# Side-chain swaps in a minibinder against a DUF1795 domain-containing protein

The target is a DUF1795 domain-containing protein from a Planctomycetaceae bacterium. Its site consists of largely hydrophobic strands beside a helix, bordered by loops and several acidic side chains.

Target sequence: MSQPPQYENAGIRFRYPENWRIVEEPADGLSETVFAQSPGSGFWMLQHFPAQQEANDLTENLLQTLRSEYGEIEVEESQQTVLDVDLTGHDLHFFCMDMVVVARTRHFSLGNRCCLLLCQAEDREFSDLELVFDAITTSLISETQDLS

The binder has 67 residues in two helices joined by a loop, and its first helix lies across the site.

Starting binder sequence: SAEEILREIRKKASAYLALKVRYMFIESNPGRMSPEAREERLEELEEEMDELEEEMEYLMRKYAEAQ

Folding the sequences together gives this model.
Amino acid sequence: MSQPPQYENAGIRFRYPENWRIVEEPADGLSETVFAQSPGSGFWMLQHFPAQQEANDLTENLLQTLRSEYGEIEVEESQQTVLDVDLTGHDLHFFCMDMVVVARTRHFSLGNRCCLLLCQAEDREFSDLELVFDAITTSLISETQDLS
Amino acid sequence: SAEEILREIRKKASAYLALKVRYMFIESNPGRMSPEAREERLEELEEEMDELEEEMEYLMRKYAEAQ
Repeated sequence: MSQPPQYENAGIRFRYPENWRIVEEPADGLSETVFAQSPGSGFWMLQHFPAQQEANDLTENLLQTLRSEYGEIEVEESQQTVLDVDLTGHDLHFFCMDMVVVARTRHFSLGNRCCLLLCQAEDREFSDLELVFDAITTSLISETQDLS
Repeated sequence: SAEEILREIRKKASAYLALKVRYMFIESNPGRMSPEAREERLEELEEEMDELEEEMEYLMRKYAEAQ
């Protein structure tokens, strides 16, 4: 089996499934955003920027934006620890166009960077993709630490 | 078939949600974009989202008819 493809840019590195597609927003020297999109409804998104920037609760800001757009959102405070990095944020359920969307938001520090992570998919797909999202996130943390 | 229609709806909803996240990010965090470039990017995303919305509305009606 070949290794999954690797993304590397701006001091971060992660692996993703070969049938997923990478989409980048243009870099502005302050923050960078990258998406790994599955062929279905799911995607994994990372935004990262220098840790010396004032880091408000980025997951709370995203939650408020989603509430203004979609109304009632089922929200749970949530956290996970990956390779001794604490990822904190929310597990979310909401409706979009008569589909149940499941989202997981996390913020964390990785090296000298502040990170915002969003994993999202339609409910039926999210349970299938959860382990894939976790694998991508684990590779981000392990392989970016290796760069240092 | 209804199953095929539902699969198409899911694919378009994925594209729509990805566009919406990109829109919200640019709207809140324009970075070094000039005001003109930011407005142009947001308009492009809005047009793509509108097109997907129309396509999904059509498919949802076809799905309901297939039930």

All structures and effects on binding described here are computed predictions, not laboratory measurements. Each design applies swaps to the running best, initially the starting binder.

## 1. R22A/R32K

When introduced into this binder, R22A/R32K is predicted to impair binding. Binder Arg22, on the first helix, forms a salt bridge with target Glu25 and rests against Phe35, while Arg32 in the binder's loop only grazes the target. Alanine lacks arginine's charge and reach, a plausible cause, although the variant cannot be placed reliably. Neither swap is kept.

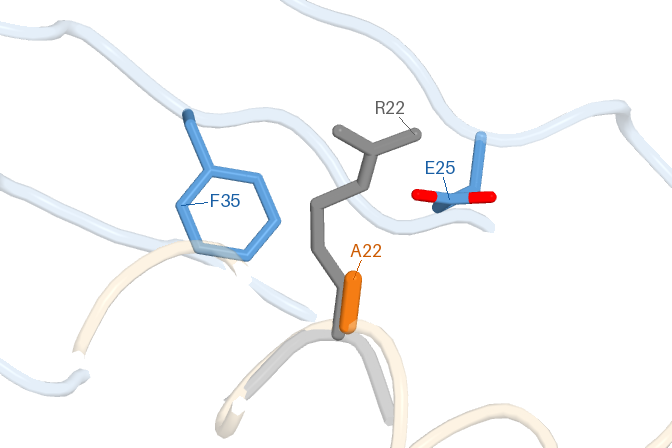
R22A laid onto the earlier pose, with the old side chain gray, the new one orange, and target Glu25 and Phe35 blue. Each close-up shows one of several predicted models, with close polar atoms joined by dashes; the text follows the consensus of the predictions, so the two can differ.

## 2. F25M/R41Y

Against the target, the F25M/R41Y variant is predicted to perform worse than the running best. Binder Phe25 lies against target Thr33 and Gln47, and Arg41, on the binder's second helix, pairs with target Glu25. Losing either the ring or the charge could matter, but the new pose is too uncertain to tell.

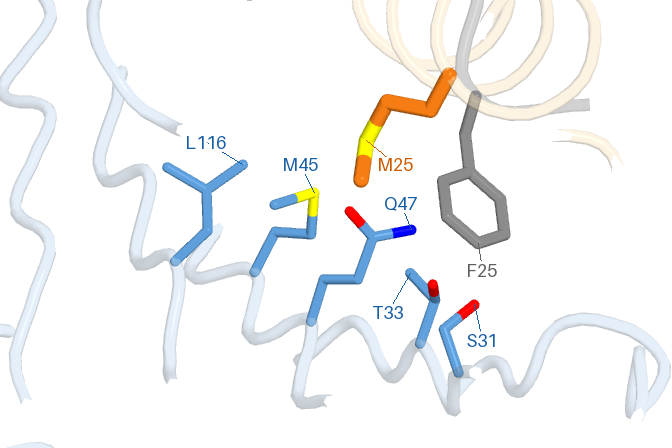
F25M near target Thr33, Met45 and Gln47.

## 3. I9A/M60R

Variant I9A/M60R is predicted to be affinity-preserving. Binder Ile9 has no consistent partner, and Met60 only brushes target Met97 and Asp98. Both seem peripheral, though the variant has no dependable pose to confirm this. The starting binder remains the running best.

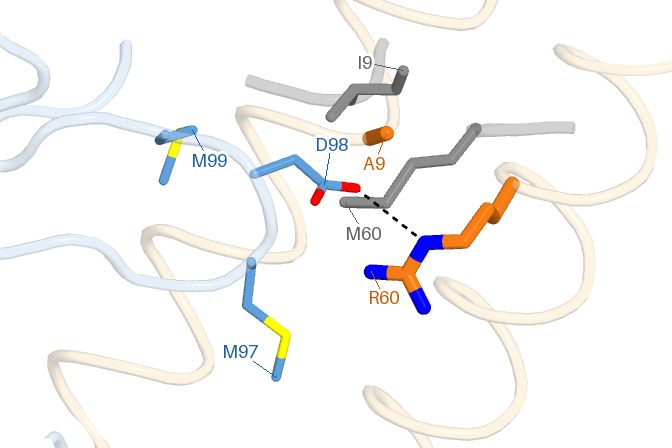
M60R and I9A, with target Met97, Asp98 and Met99.

## 4. R10Q/F25Y

Introducing R10Q/F25Y weakens modelled binding. Glutamine at binder position 10 should ease repulsion from target Arg124, whereas tyrosine at 25 adds a hydroxyl that may be hard to accommodate against the target's strands. With the variant's placement unresolved, this remains conjecture.

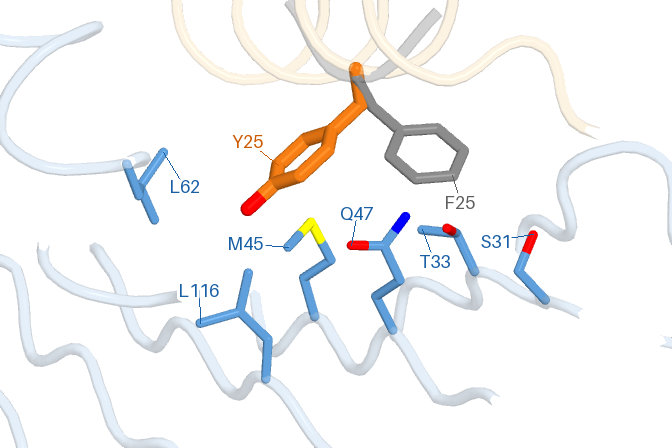
F25Y among target Thr33, Met45, Gln47 and Leu62.

## 5. I26L/N29S

The I26L/N29S variant is expected to perform on par with the running best. Binder Ile26 and Asn29 only skim target Glu25 and Gln47, respectively. Leucine finds no lasting contact and serine grazes target Ser31, so little is exchanged, although binder Phe25 now reaches target Leu62. The swaps are not retained.

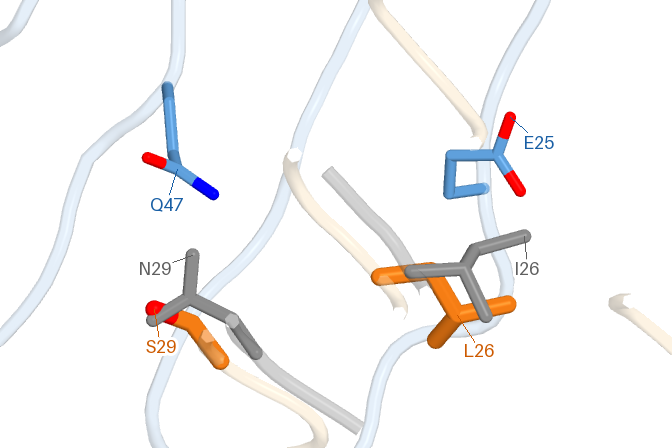
N29S and I26L, with target Glu25 and Gln47.

## 6. K20L/F25H

Variant K20L/F25H is computed to be affinity-lowering. Leucine cannot reproduce the salt bridge from binder Lys20 to target Glu69, and histidine makes the ring at position 25 more polar. Either could be costly, and no reliable pose emerges to distinguish them.

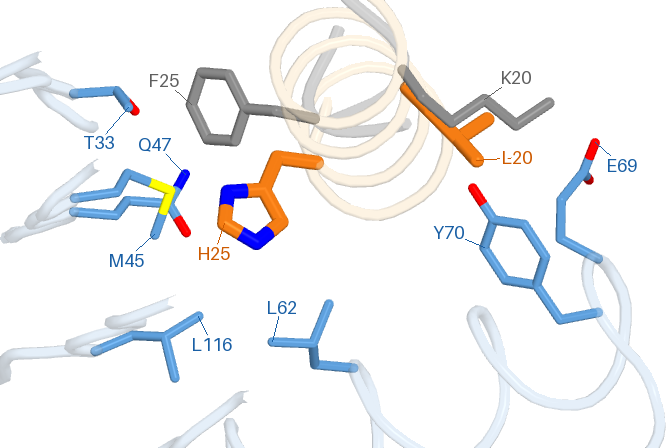
F25H and K20L, with target Met45, Gln47, Glu69 and Tyr70.

## 7. A13K/E27Y

In this binder, A13K/E27Y greatly improves predicted binding. Binder Ala13 touches only target Met99, whereas lysine lies along both Met97 and Met99 and hydrogen-bonds to the Met97 backbone. Its hydrocarbon stem and amine tip appear well matched to this loop. Binder Tyr27 meets target Thr65, where glutamate had no stable partner.

The pose also shifts, bringing binder Leu17, Met24 and Phe25 against target Met99, Tyr70 and Leu62, respectively, while binder Ser14 loses its hydrogen bond to the backbone of target Ser41. The gain cannot be assigned to one swap, and both are carried forward.

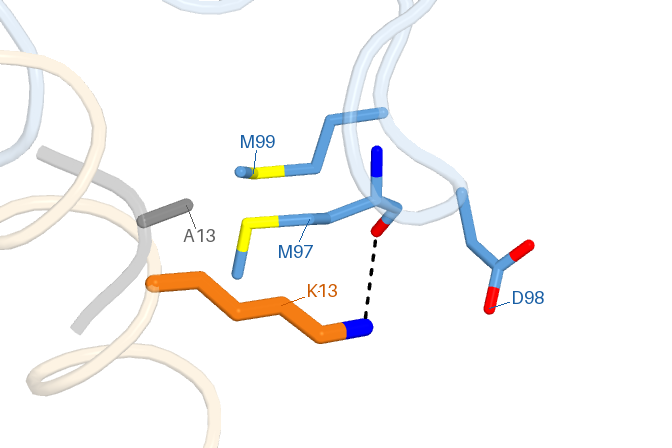
A13K beside target Met97, Asp98 and Met99.

## 8. S28L/R41V

The S28L/R41V variant performs far worse than the running best in the model. Binder Ser28 sits against target Asn61, where leucine may crowd the helix. Valine cannot replace the salt bridge from binder Arg41 to target Glu25 and may also fall short of Pro26. Both explanations are tentative, because the variant finds no well-defined position.

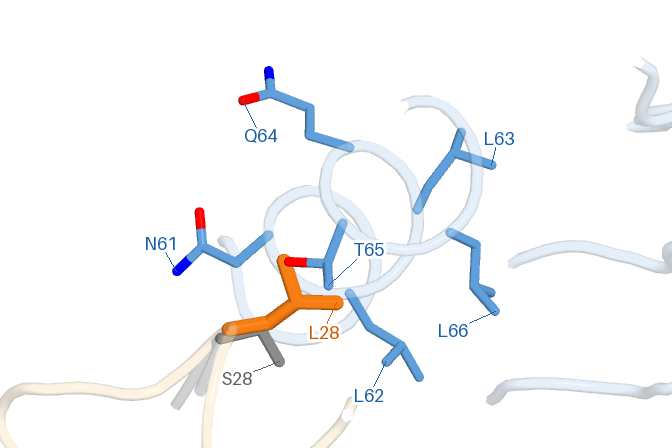
S28L laid onto the earlier pose, near target Asn61, Leu62 and Thr65.

## 9. L17I/N29D

Variant L17I/N29D is predicted to lower affinity. Binder Leu17 nestles among target Cys96, Met99 and Val101, but isoleucine, branched nearer the backbone, retains only Cys96. In the shifted pose, binder Asn29 hydrogen-bonds to target Asn61, to the Leu58 backbone and, through its own backbone, to Gln47. Aspartate merely brushes target Ser31. Both hydrophobic packing and polar anchoring thus appear to suffer.

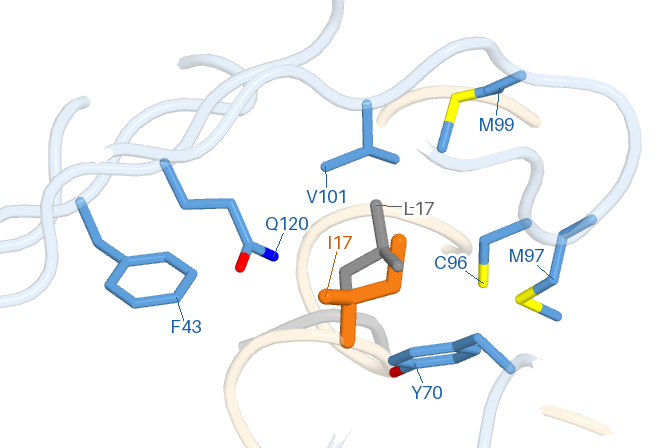
L17I near target Cys96, Met99 and Val101.

## 10. R10Q/N29E

Introducing R10Q/N29E is expected to impair binding. Binder Arg10, though close to the like charge of target Arg124, here forms a salt bridge with target Glu122, which glutamine forfeits. Glutamate at binder position 29 hydrogen-bonds to target Gln47 but misses Leu58 and Asn61, suggesting that an acid substitutes poorly for the neutral amide.

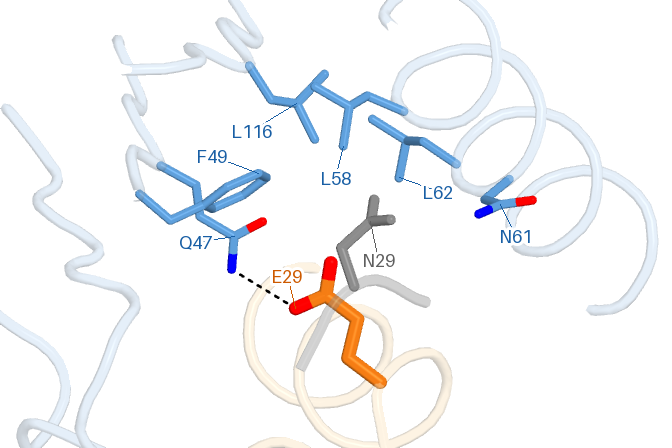
N29E near target Gln47, Leu58 and Asn61.

## 11. N29D/R41H

Against the target, N29D/R41H is modelled as far worse than the running best. The hydrogen bonds of binder Asn29 disappear, as do the contacts of binder Arg41 with target Glu25 and Pro26. Neither replacement holds a contact and the binder sits differently, perhaps because two polar anchors are released together.

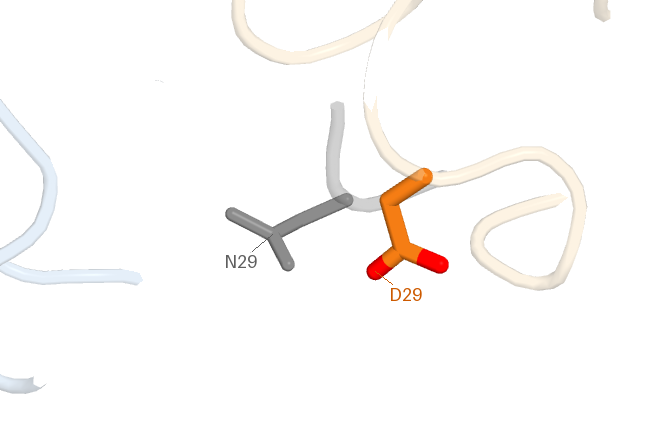
N29D with the old binder laid onto the new pose, and no target residue near enough to draw.

## 12. K13N/A18Q

Variant K13N/A18Q is affinity-lowering in the prediction. The shorter asparagine at binder position 13 still touches target Met99 but no longer reaches Met97. Binder Gln18 keeps alanine's contact with target Phe43 and adds a hydrogen bond to Gln37, yet binder Asn29 loses its bonds to target Gln47 and Leu58. The new bond apparently cannot offset these losses.

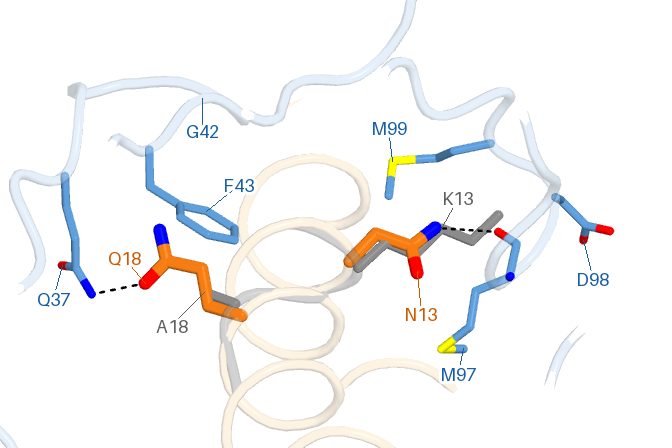
A18Q and K13N, with target Gln37, Phe43, Met97 and Met99.

## 13. V21P/M24V

When introduced, V21P/M24V has essentially no effect on predicted binding. Binder position 21 keeps target Phe43 but loses Leu118, and position 24 keeps target Thr65, Leu66 and Glu69 but loses Tyr70. Proline usually strains a helix, so the tolerance is surprising. New contacts, including binder Tyr16 against target Cys96, may compensate. The running best is unchanged.

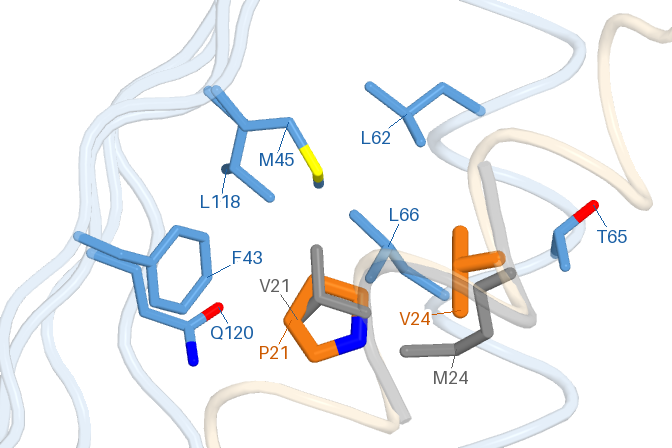
M24V and V21P, with target Phe43, Thr65, Leu66 and Leu118.

## 14. R22L/R41S

The R22L/R41S variant is computed to perform far worse than the running best. Both binder arginines form salt bridges with target Glu25, and Arg22 also leans on target Phe35 and Met45. Removing both charges plausibly leaves that acid without a partner, though the variant yields no trustworthy pose.

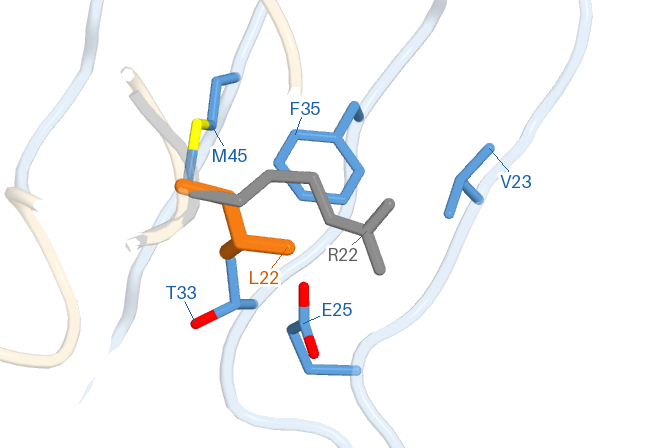
R22L laid onto the earlier pose, near target Glu25, Phe35 and Met45.

## 15. S14N/M24L

Variant S14N/M24L is predicted to be affinity-enhancing. Binder Asn14 extends serine's contact with target Ser41 to Gly40. Binder Leu24 retains target Thr65 but gives up methionine's contacts with Leu66, Glu69 and Tyr70. Elsewhere, binder Tyr16 and Ser28 gain target Cys96 and Leu62, respectively. The helix may seat better, since the local contacts alone do not explain the gain. Both swaps join the running best.

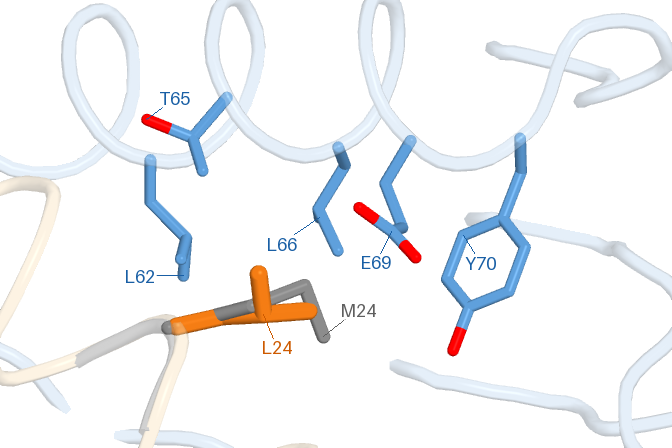
M24L facing target Thr65, Leu66, Glu69 and Tyr70.

## 16. R32Y/R41L

Introducing R32Y/R41L leaves modelled binding about the same. Binder position 32 moves from target Leu30 to Ser31. Binder Leu41 lacks the salt bridge but still lies against target Glu25 and Pro26, suggesting that packing can sometimes stand in for charge. Binder Asn29 also loses its hydrogen bonds, with no evident net cost. Neither swap is adopted.

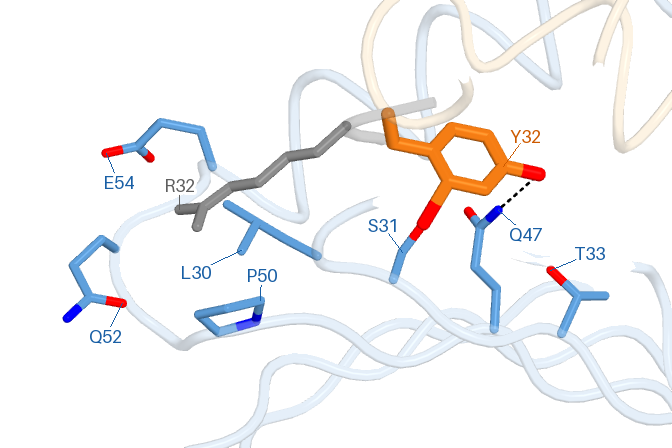
R32Y beside target Leu30 and Ser31.

## 17. F25V/A66L

The F25V/A66L variant is predicted to outperform the running best. Binder Val25 keeps target Met45 and Leu62 while giving up the ring's contacts with Gln47, Leu116 and Leu118. The smaller side chain may let its neighbours settle: binder Ser28 gains a hydrogen bond to target Thr65, and binder Asn29 gains one to target Gln47 and meets Phe49. Position 66, on the binder's second helix, has no steady contact before or after, but an indirect contribution remains possible. Both swaps are kept.

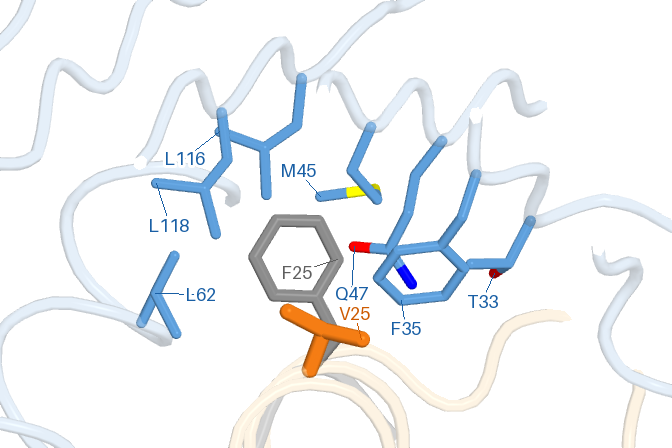
F25V among target Met45, Gln47, Leu62, Leu116 and Leu118.

## 18. V21I/R22Y

Variant V21I/R22Y is expected to preserve affinity. Binder Ile21 keeps target Phe43 and exchanges Phe35 for Leu118 and Gln120. Binder Tyr22 loses the salt bridge but spreads over target Glu25, Thr33 and Phe35. Broader packing may balance the lost charge, and the running best stands.

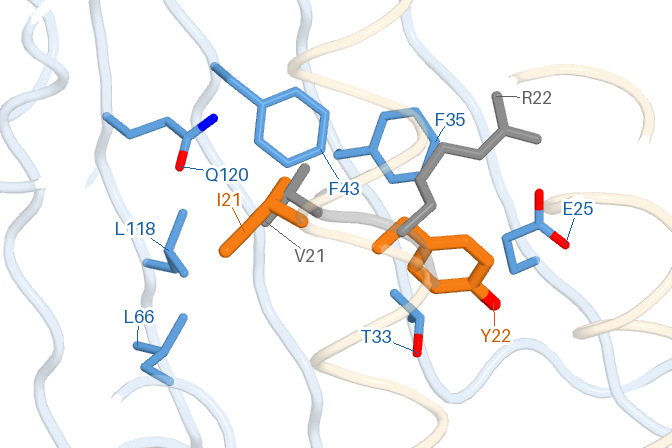
R22Y and V21I, with target Glu25, Phe35, Phe43 and Leu118.

## The resulting binder and the target's preferences

The best design overall carries A13K/S14N/M24L/F25V/E27Y/A66L. It is predicted to bind far better than the starting binder, and its interface is modelled with confidence.

Final binder sequence: SAEEILREIRKKKNAYLALKVRYLVIYSNPGRMSPEAREERLEELEEEMDELEEEMEYLMRKYAELQ

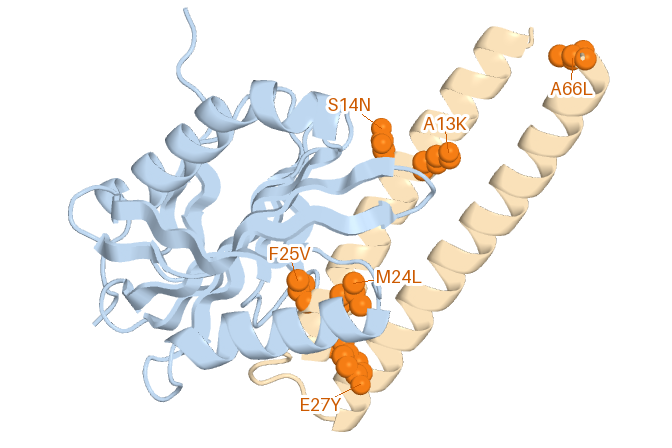
The final complex, with the target pale blue, the binder pale orange, and side chains that differ from the start as orange spheres.

Because the swaps come in pairs, preferences at single positions are inferences. The predictions favor a helix with an aliphatic core: binder Leu17 against target Cys96, Met99 and Val101, Val21 against target Phe35 and Phe43, Leu24 against target Thr65, and Val25 against target Met45 and Leu62. Positions 21 and 24 tolerate some variation, whereas designs with isoleucine at 17, or methionine, tyrosine or histidine at 25, fare worse. Binder Asn14 and Tyr27 accompany gains, although Tyr27 has no steady contact in the final complex.

Around this core, the predictions favor polar side chains of suitable reach: binder Lys13 for the backbone of target Met97, Lys20 for target Glu69, a small Ser28 against the target helix, and a neutral Asn29 for target Gln47, Leu58 and Asn61. Target Glu25 is well served by arginines at binder positions 22 and 41, although tyrosine at 22 or leucine at 41 is tolerated while the other arginine remains. The changes to avoid are those seen in designs with weaker predicted binding, chiefly an acid at 29, bulk at 28, and the loss of both arginines at once.